The binder covers a largely helical surface of a bacterial PilT domain protein, where hydrophobic side chains lie among acidic groups and exposed stretches of backbone. It is a 73-residue minibinder that meets this surface with two helices. All structures and binding changes described here are predicted by computation, and none has been measured.

Target sequence: MISAVLDTNILASGTVTALTPPGQILDRWCDGQFELIVSEHIIEELESTLKKPYFQKHLSTKAKIAYMELLQTETTVTPITVNVKGVATHPEDDLVLATAISAKADYLVTGDGPLIRKVGKKYKGVTLISPTDFLEILKEL

Starting binder: QNEEDEESPSEEPKERIAVVRSLKELLEEEREEMVKKAKKKGDKEEVIEVKMQFRRLFKLMERLIERLEALAQ

In silico complex, binder last:
Amino acid sequence: MISAVLDTNILASGTVTALTPPGQILDRWCDGQFELIVSEHIIEELESTLKKPYFQKHLSTKAKIAYMELLQTETTVTPITVNVKGVATHPEDDLVLATAISAKADYLVTGDGPLIRKVGKKYKGVTLISPTDFLEILKEL
Amino acid sequence: QNEEDEESPSEEPKERIAVVRSLKELLEEEREEMVKKAKKKGDKEEVIEVKMQFRRLFKLMERLIERLEALAQ
Repeated sequence: MISAVLDTNILASGTVTALTPPGQILDRWCDGQFELIVSEHIIEELESTLKKPYFQKHLSTKAKIAYMELLQTETTVTPITVNVKGVATHPEDDLVLATAISAKADYLVTGDGPLIRKVGKKYKGVTLISPTDFLEILKEL
Repeated sequence: QNEEDEESPSEEPKERIAVVRSLKELLEEEREEMVKKAKKKGDKEEVIEVKMQFRRLFKLMERLIERLEALAQ
């Protein structure tokens, strides 16, 4: 089974609509097409992201809590076991990359072009890939 | 690594179904309360907005439950 870490913006955006690549990726996760891997860092970052005004308009407080609980119970939660510093564009993205490396994930899915350019398309066994390209991988299954 | 049902398949999916259903029921109760409050005000636009706030997450939960039910067979 393909395994992937989704960056926080994909996890958040996928709760708004099914019509975009983030939404379609979450639907395919629910359908069991890939193993979704998270860390406590990603859950905490998601909680902060969902407090932003845009997401508050689209999710009630109880819906945000239920979504985070769903991720904690229905994904693979990995501890971060590697030290990644200064590799990504921001320290928070170092921890997302560290999540993927620690779990030996096949992919880190991110829409952040600057991140992919700085880290490279492959880093310590992890392939960094756009949501659109990842969705094409899933369609070929 | 081989990904297969490593635990008792019929018991593990049932426990996961119960968790997802419990979360969905909690949200259904909140939606019903918010809809009731909006109807009491006569605000038809708010009723639509409330239903939209839950619709996407319910779809995700329904997909998960359907998959887990198939695994439990």

Each mutant is made from, and compared with, the best design so far, called the parent.

## Mutant 1: M61N and R67K

Together, M61N and R67K in helix 2 are predicted to diminish binding greatly. Binder Arg67 hydrogen-bonds to the backbone of target Asp31, whereas lysine only grazes the nearby residues. Binder position 61 makes little contact before or after. The lost hydrogen bond may matter, but the two effects cannot be separated.

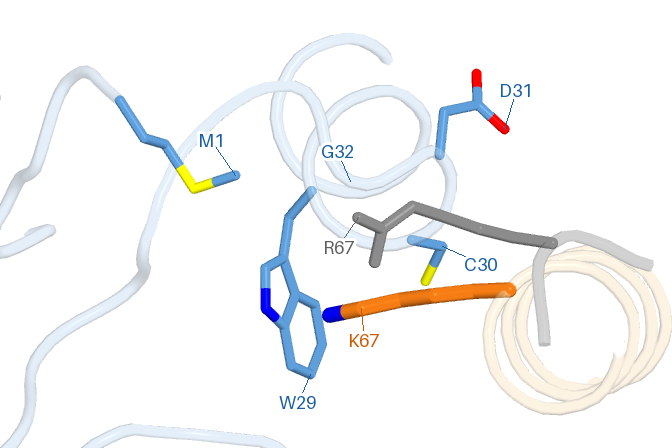
R67K near target Trp29, Cys30, Asp31 and Gly32, with the old side chain gray, the new one orange and target residues blue. Dashes in these pictures mark polar contacts in a single prediction; the description keeps to bonds found in a majority of the models.

## Mutant 2: R63L

Computed binding goes down sharply with R63L in helix 2. The binder's Arg63 forms salt bridges with target Asp27 and Asp31 and rests against Cys30. The mutant cannot be placed reliably on the target, plausibly because leucine offers the acidic pair no compensating charge.

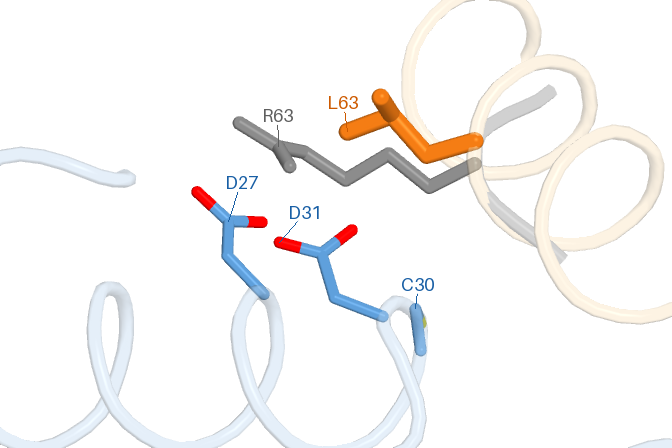
R63L, laid onto the parent's pose, beside target Asp27, Cys30 and Asp31.

## Mutant 3: L57Y

L57Y, also in helix 2, is predicted to diminish binding. The leucine lies against target Ala63 and Tyr67, and tyrosine keeps both while reaching Thr15 and Leu59. These contacts do not explain the decline, although partly burying a hydroxyl group could carry a cost.

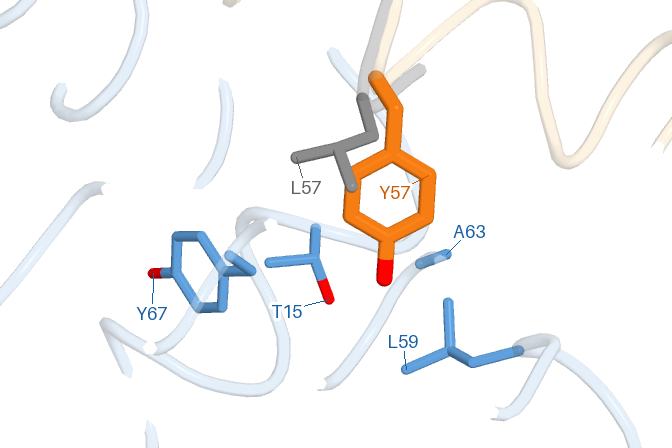
L57Y among target Thr15, Leu59, Ala63 and Tyr67.

## Mutant 4: L60F

With L60F, a turn further along the helix, computed binding goes down. Both side chains touch target Leu26 and Cys30, so the larger ring finds no new partner. Leucine's shape may simply suit this spot better.

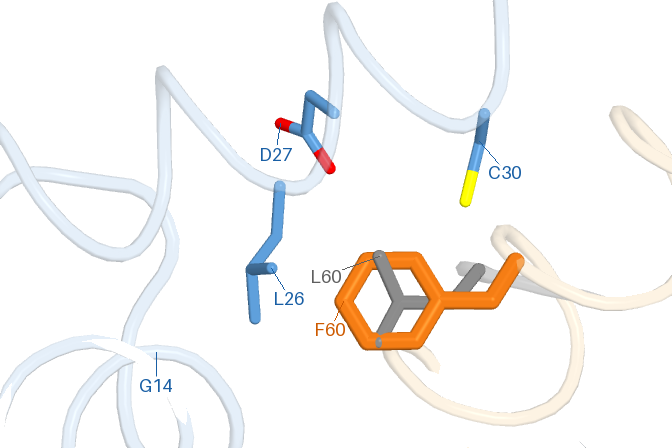
L60F beside target Leu26, Asp27 and Cys30.

## Mutant 5: L64R

The helix 2 mutation L64R is predicted to boost binding greatly. Leucine contacts target Cys30 and Leu70. Arginine gives up Leu70 but hydrogen-bonds to the backbone of target Trp29, Cys30 and Glu74, and forms a salt bridge with Glu74. Its long, charged side chain appears to satisfy polar groups that leucine cannot. This mutant becomes the parent.

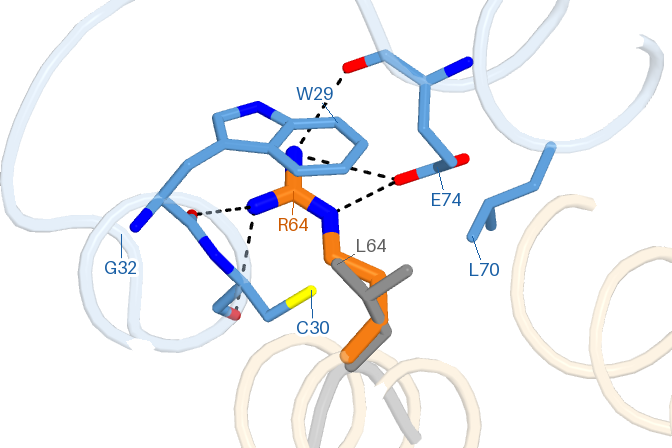
L64R among target Trp29, Cys30, Leu70 and Glu74.

## Mutant 6: K59R

K59R leaves computed binding essentially unchanged. Neither lysine nor arginine at this helix 2 position holds a lasting contact with the target in the current pose, which probably explains the indifference. The parent keeps its lysine.

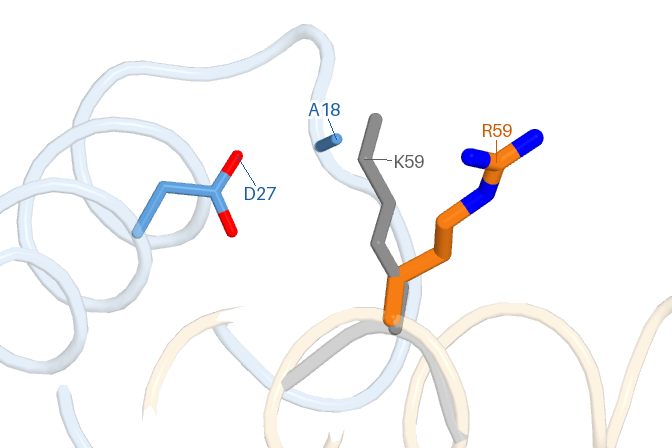
K59R with target Ala18 and Asp27.

## Mutant 7: Q53Y

Computed binding goes down steeply with Q53Y in helix 2. The glutamine hydrogen-bonds to the backbone of target Lys57 and leans on His58. Tyrosine instead meets target Thr15, Leu59 and Ala63, bonding to the backbone of the last. The binder shifts, and its Arg16 and Val20 lose their hold on target Glu74 and Leu70, suggesting that the ring fits only at the expense of contacts elsewhere.

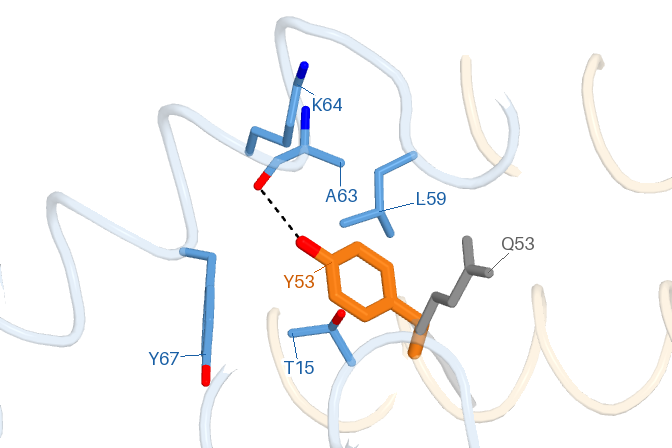
Q53Y near target Thr15, Leu59 and Ala63, with the parent laid onto the new pose.

## Mutant 8: R56A

R56A is predicted to diminish binding severely. From helix 2, binder Arg56 hydrogen-bonds to the backbone of target Gly14 and Gly23 and pairs with Asp27. Alanine merely brushes target Leu26 and Cys30, and the binder changes position, as might be expected on losing an anchor.

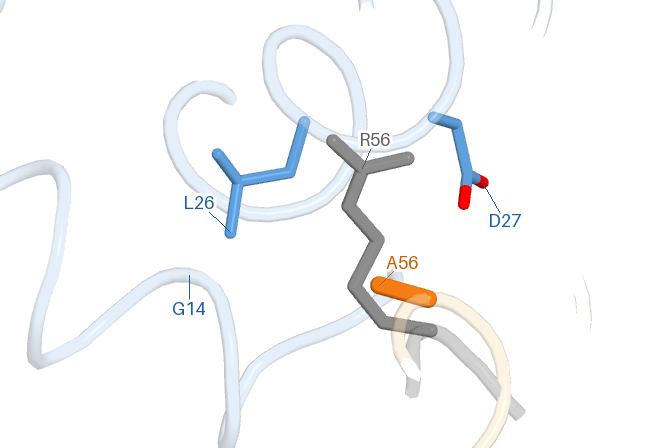
R56A near target Gly14, Leu26 and Asp27, with the parent laid onto the new pose.

## Mutant 9: M61A and R67K

Computed binding goes up when M61A and R67K are combined. Binder Met61 rests on target Ala66 and Leu70, while alanine scarcely reaches Leu70. Binder residue 67 leaves target Asp31 and Gly32 for a salt bridge with Glu74. The binder settles differently: its Arg16 and Val20 lose contacts, while its Glu49, Met52 and Gln53 gain them with target His58, Ala18 and Val16, respectively.

Neither mutation can take the credit alone. R67K also appears in mutant 1, so the contrast presumably reflects alanine rather than asparagine at binder position 61, the presence of Arg64, or both. The new parent carries M61A, L64R and R67K.

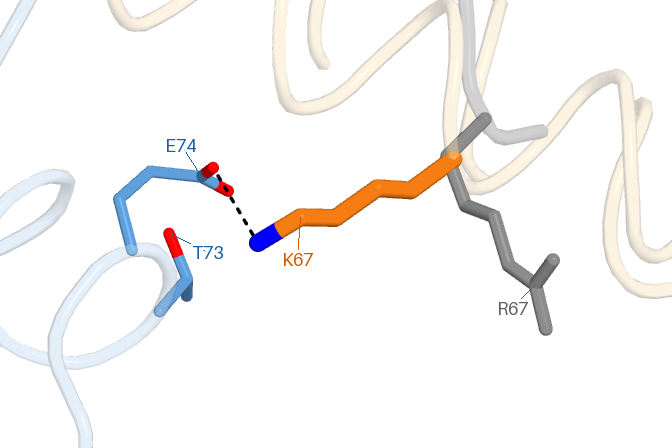
R67K beside target Thr73 and Glu74, with the previous parent laid onto the new pose.

## Mutant 10: L26S and F54Y

L26S in helix 1 and F54Y in helix 2 together make little difference to predicted binding. Binder Leu26 has no stable partner, and serine adds a hydrogen bond to target Lys62. Binder residue 54 trades contact with target Ala63 for a hydrogen bond to Ser60. Losses nearby, including binder Glu30's salt bridge, may cancel these gains. Neither mutation is kept.

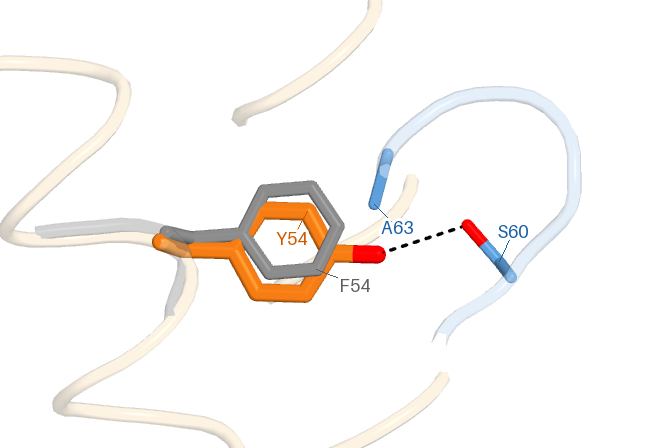
F54Y beside target Ser60 and Ala63.

## Mutant 11: R56K

With R56K, computed binding goes down markedly. In this parent, binder Arg56 hydrogen-bonds to the backbone of target Gly14, Thr17, Ala18 and Gly23. Lysine preserves the salt bridge to target Asp27 but, of those backbone bonds, only the one to Thr17. Charge alone seems insufficient where arginine's branched guanidinium group can donate hydrogen bonds across a broad arc.

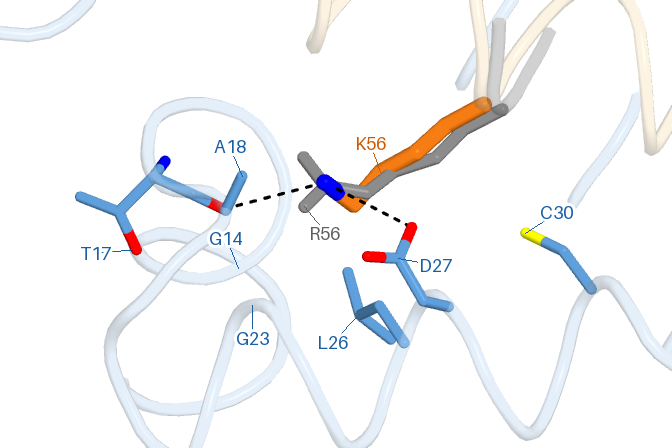
R56K among target Gly14, Thr17, Ala18, Gly23 and Asp27.

## Mutant 12: L23M and L26S

Predicted binding holds about level with L23M and L26S in helix 1. Methionine retains leucine's contact with target Leu70 and adds Ala66. The serine again bonds to target Lys62 as binder Glu30 loses its salbridge there, perhaps an even exchange. The parent stays as it is.

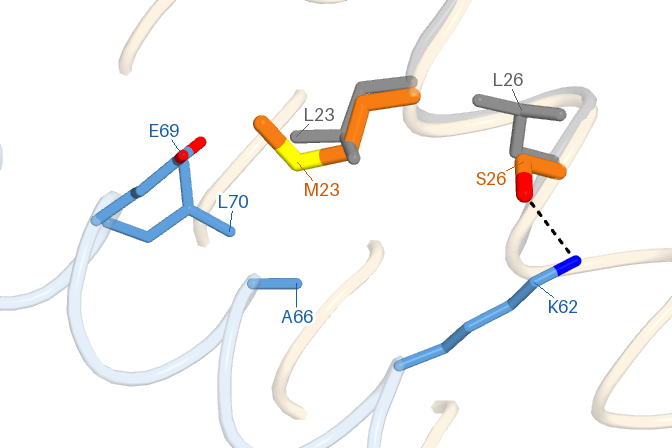
L23M and L26S near target Lys62, Ala66, Glu69 and Leu70.

## Mutant 13: L60M

L60M is predicted to diminish binding greatly. Binder Leu60 now sits against target Trp29, Cys30, Leu70 and Glu74. Methionine keeps all but Glu74 and adds Tyr67 and Leu71, so its own contacts offer no clear explanation. Its flexibility may be a cost, as may the lost hydrogen bond between binder Glu49 and target His58.

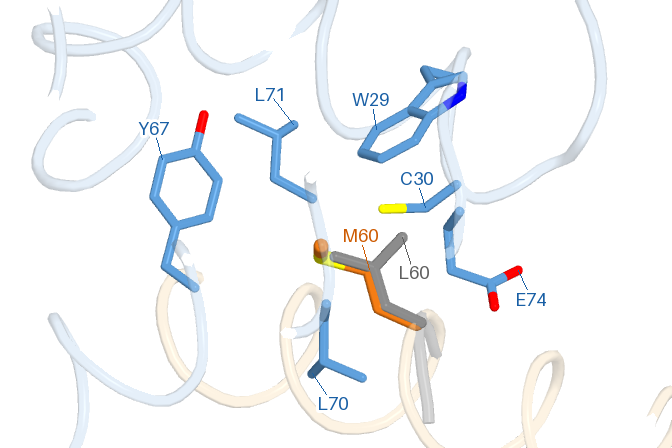
L60M among target Trp29, Cys30, Tyr67, Leu70, Leu71 and Glu74.

## Mutant 14: E30A and K67P

Computed binding goes down drastically with E30A in helix 1 and K67P in helix 2, and no dependable pose emerges. In the parent, binder Glu30 bonds to target Ser60 and pairs with Lys62, while binder Lys67 pairs with target Glu74. Both charges disappear, and proline may also disturb the helix. Either mutation, or both, could be responsible.

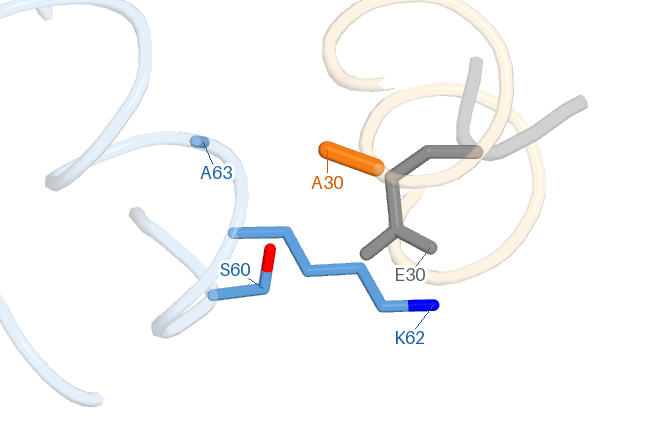
E30A near target Ser60, Lys62 and Ala63.

## Mutant 15: L23M

On its own, L23M has no appreciable effect on computed binding. As in mutant 12, methionine touches target Ala66 as well as Leu70. This patch seems to accept either hydrophobic side chain, and the parent retains leucine.

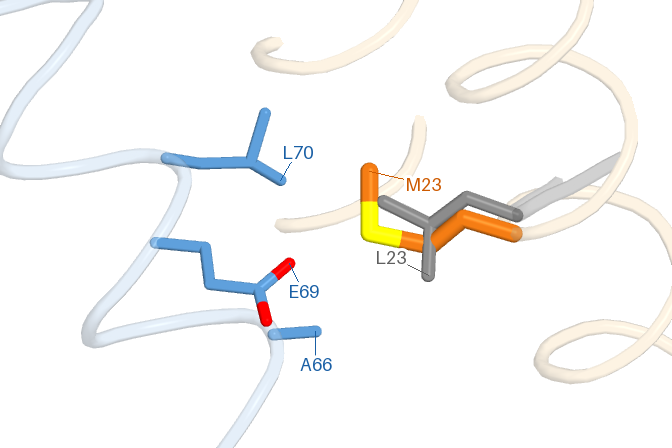
L23M beside target Ala66, Glu69 and Leu70.

## Mutant 16: Q53R and L60Y

The pair Q53R and L60Y is predicted to diminish binding severely. Binder Gln53 hydrogen-bonds to the backbone of target Val16 and His58, and binder Leu60 lies against target Trp29, Cys30 and Leu70. The mutant's placement is too uncertain to assign contacts. Added bulk is a plausible problem, though it cannot be pinned on either site.

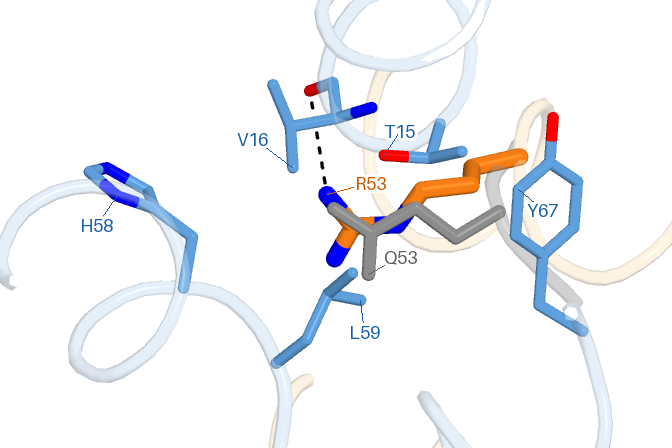
Q53R near target Val16, His58, Leu59 and Tyr67.

## Mutant 17: K37A and M52A

Computed binding stays much the same with K37A and M52A. Binder Lys37, in helix 1, has no persistent contact to lose, and in helix 2 alanine still touches target Ala18 as Met52 does. Both long side chains appear dispensable, but the mutations are not carried forward.

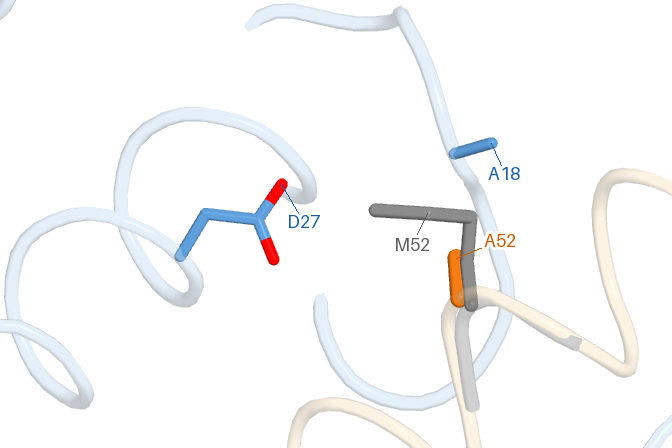
M52A with target Ala18 and Asp27.

## Mutant 18: R63I

R63I sends computed binding far down. In the present pose, binder Arg63 hydrogen-bonds to the backbone of target Trp29 and forms a salt bridge with Glu74. Isoleucine only skims target Cys30 and Glu74. As with R63L, a hydrocarbon side chain seems a poor match for acidic neighbors, even though those neighbors have changed.

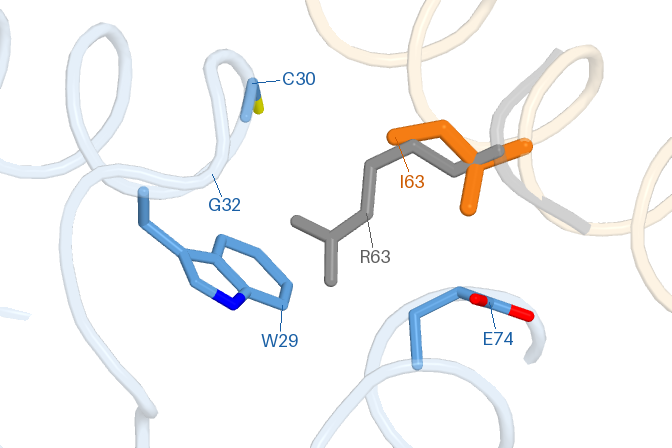
R63I near target Trp29, Cys30, Gly32 and Glu74.

## Mutant 19: R56I

R56I is predicted to diminish binding greatly. Isoleucine rests against target Leu26, Asp27 and Cys30 but can make neither arginine's backbone hydrogen bonds nor its salt bridge. The binder's neighboring Arg55 picks up bonds to target Gly14 and Thr17, apparently without making up the loss.

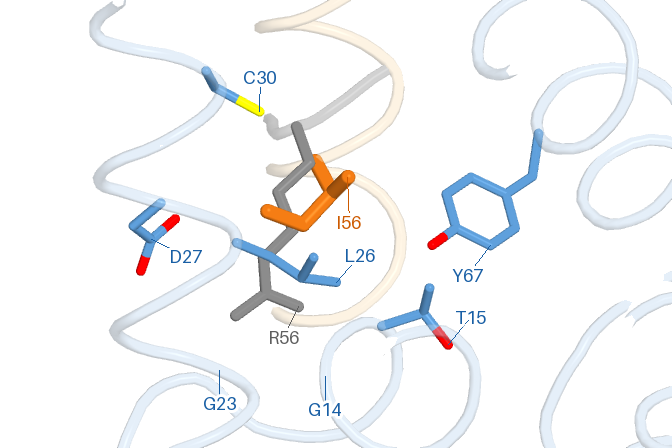
R56I among target Gly14, Gly23, Leu26, Asp27 and Cys30.

## What the target favors

The best design is mutant 9, which carries M61A, L64R and R67K. Its predicted binding is far better than that of the starting design, and its interface is modelled with confidence.

Final binder: QNEEDEESPSEEPKERIAVVRSLKELLEEEREEMVKKAKKKGDKEEVIEVKMQFRRLFKLAERRIEKLEALAQ

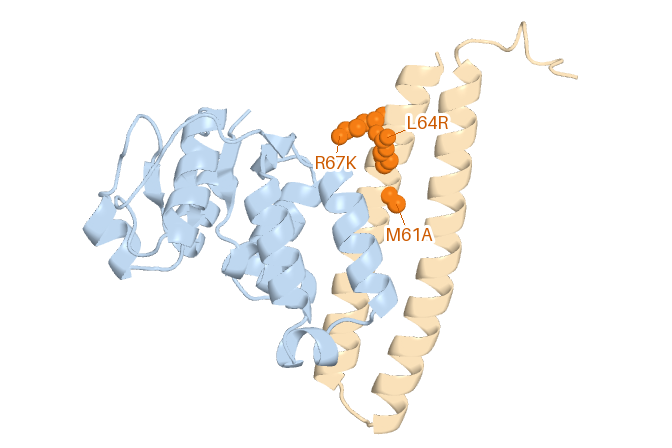
The final complex, with the target pale blue, the binder pale orange and the side chains of M61A, L64R and R67K as orange spheres.

The predictions favor a binder whose second helix brings positive charge and hydrogen-bond donors to the target's acidic groups and exposed backbone. The clearest requirement is binder Arg56, which joins target Asp27 to the backbone around Gly14 and Gly23; alanine, isoleucine and even lysine fall far short. Binder Arg63, Arg64 and Lys67 gather around target Glu74. Arginine is strongly preferred to the aliphatic residues tested at 63 and 64, although in the final pose Arg64 simply lies against target Thr73 and Glu74. Lys67 is supported only in combination with Ala61 and Arg64.

Around these charges, the predictions favor leucine at binder positions 57 and 60 for the target's hydrophobic patch, and glutamine at 53 to bond with its backbone. On helix 1, Glu30 complements target Ser60 and Lys62, though its contribution is never isolated. Binder positions 23, 26, 37, 52, 54 and 59 tolerate the changes tried without benefit. The models argue against aromatic rings at 53, 57 and 60, methionine at 60, and removing arginine from 56 or 63. On this surface, touching more target residues is no guarantee of better predicted binding.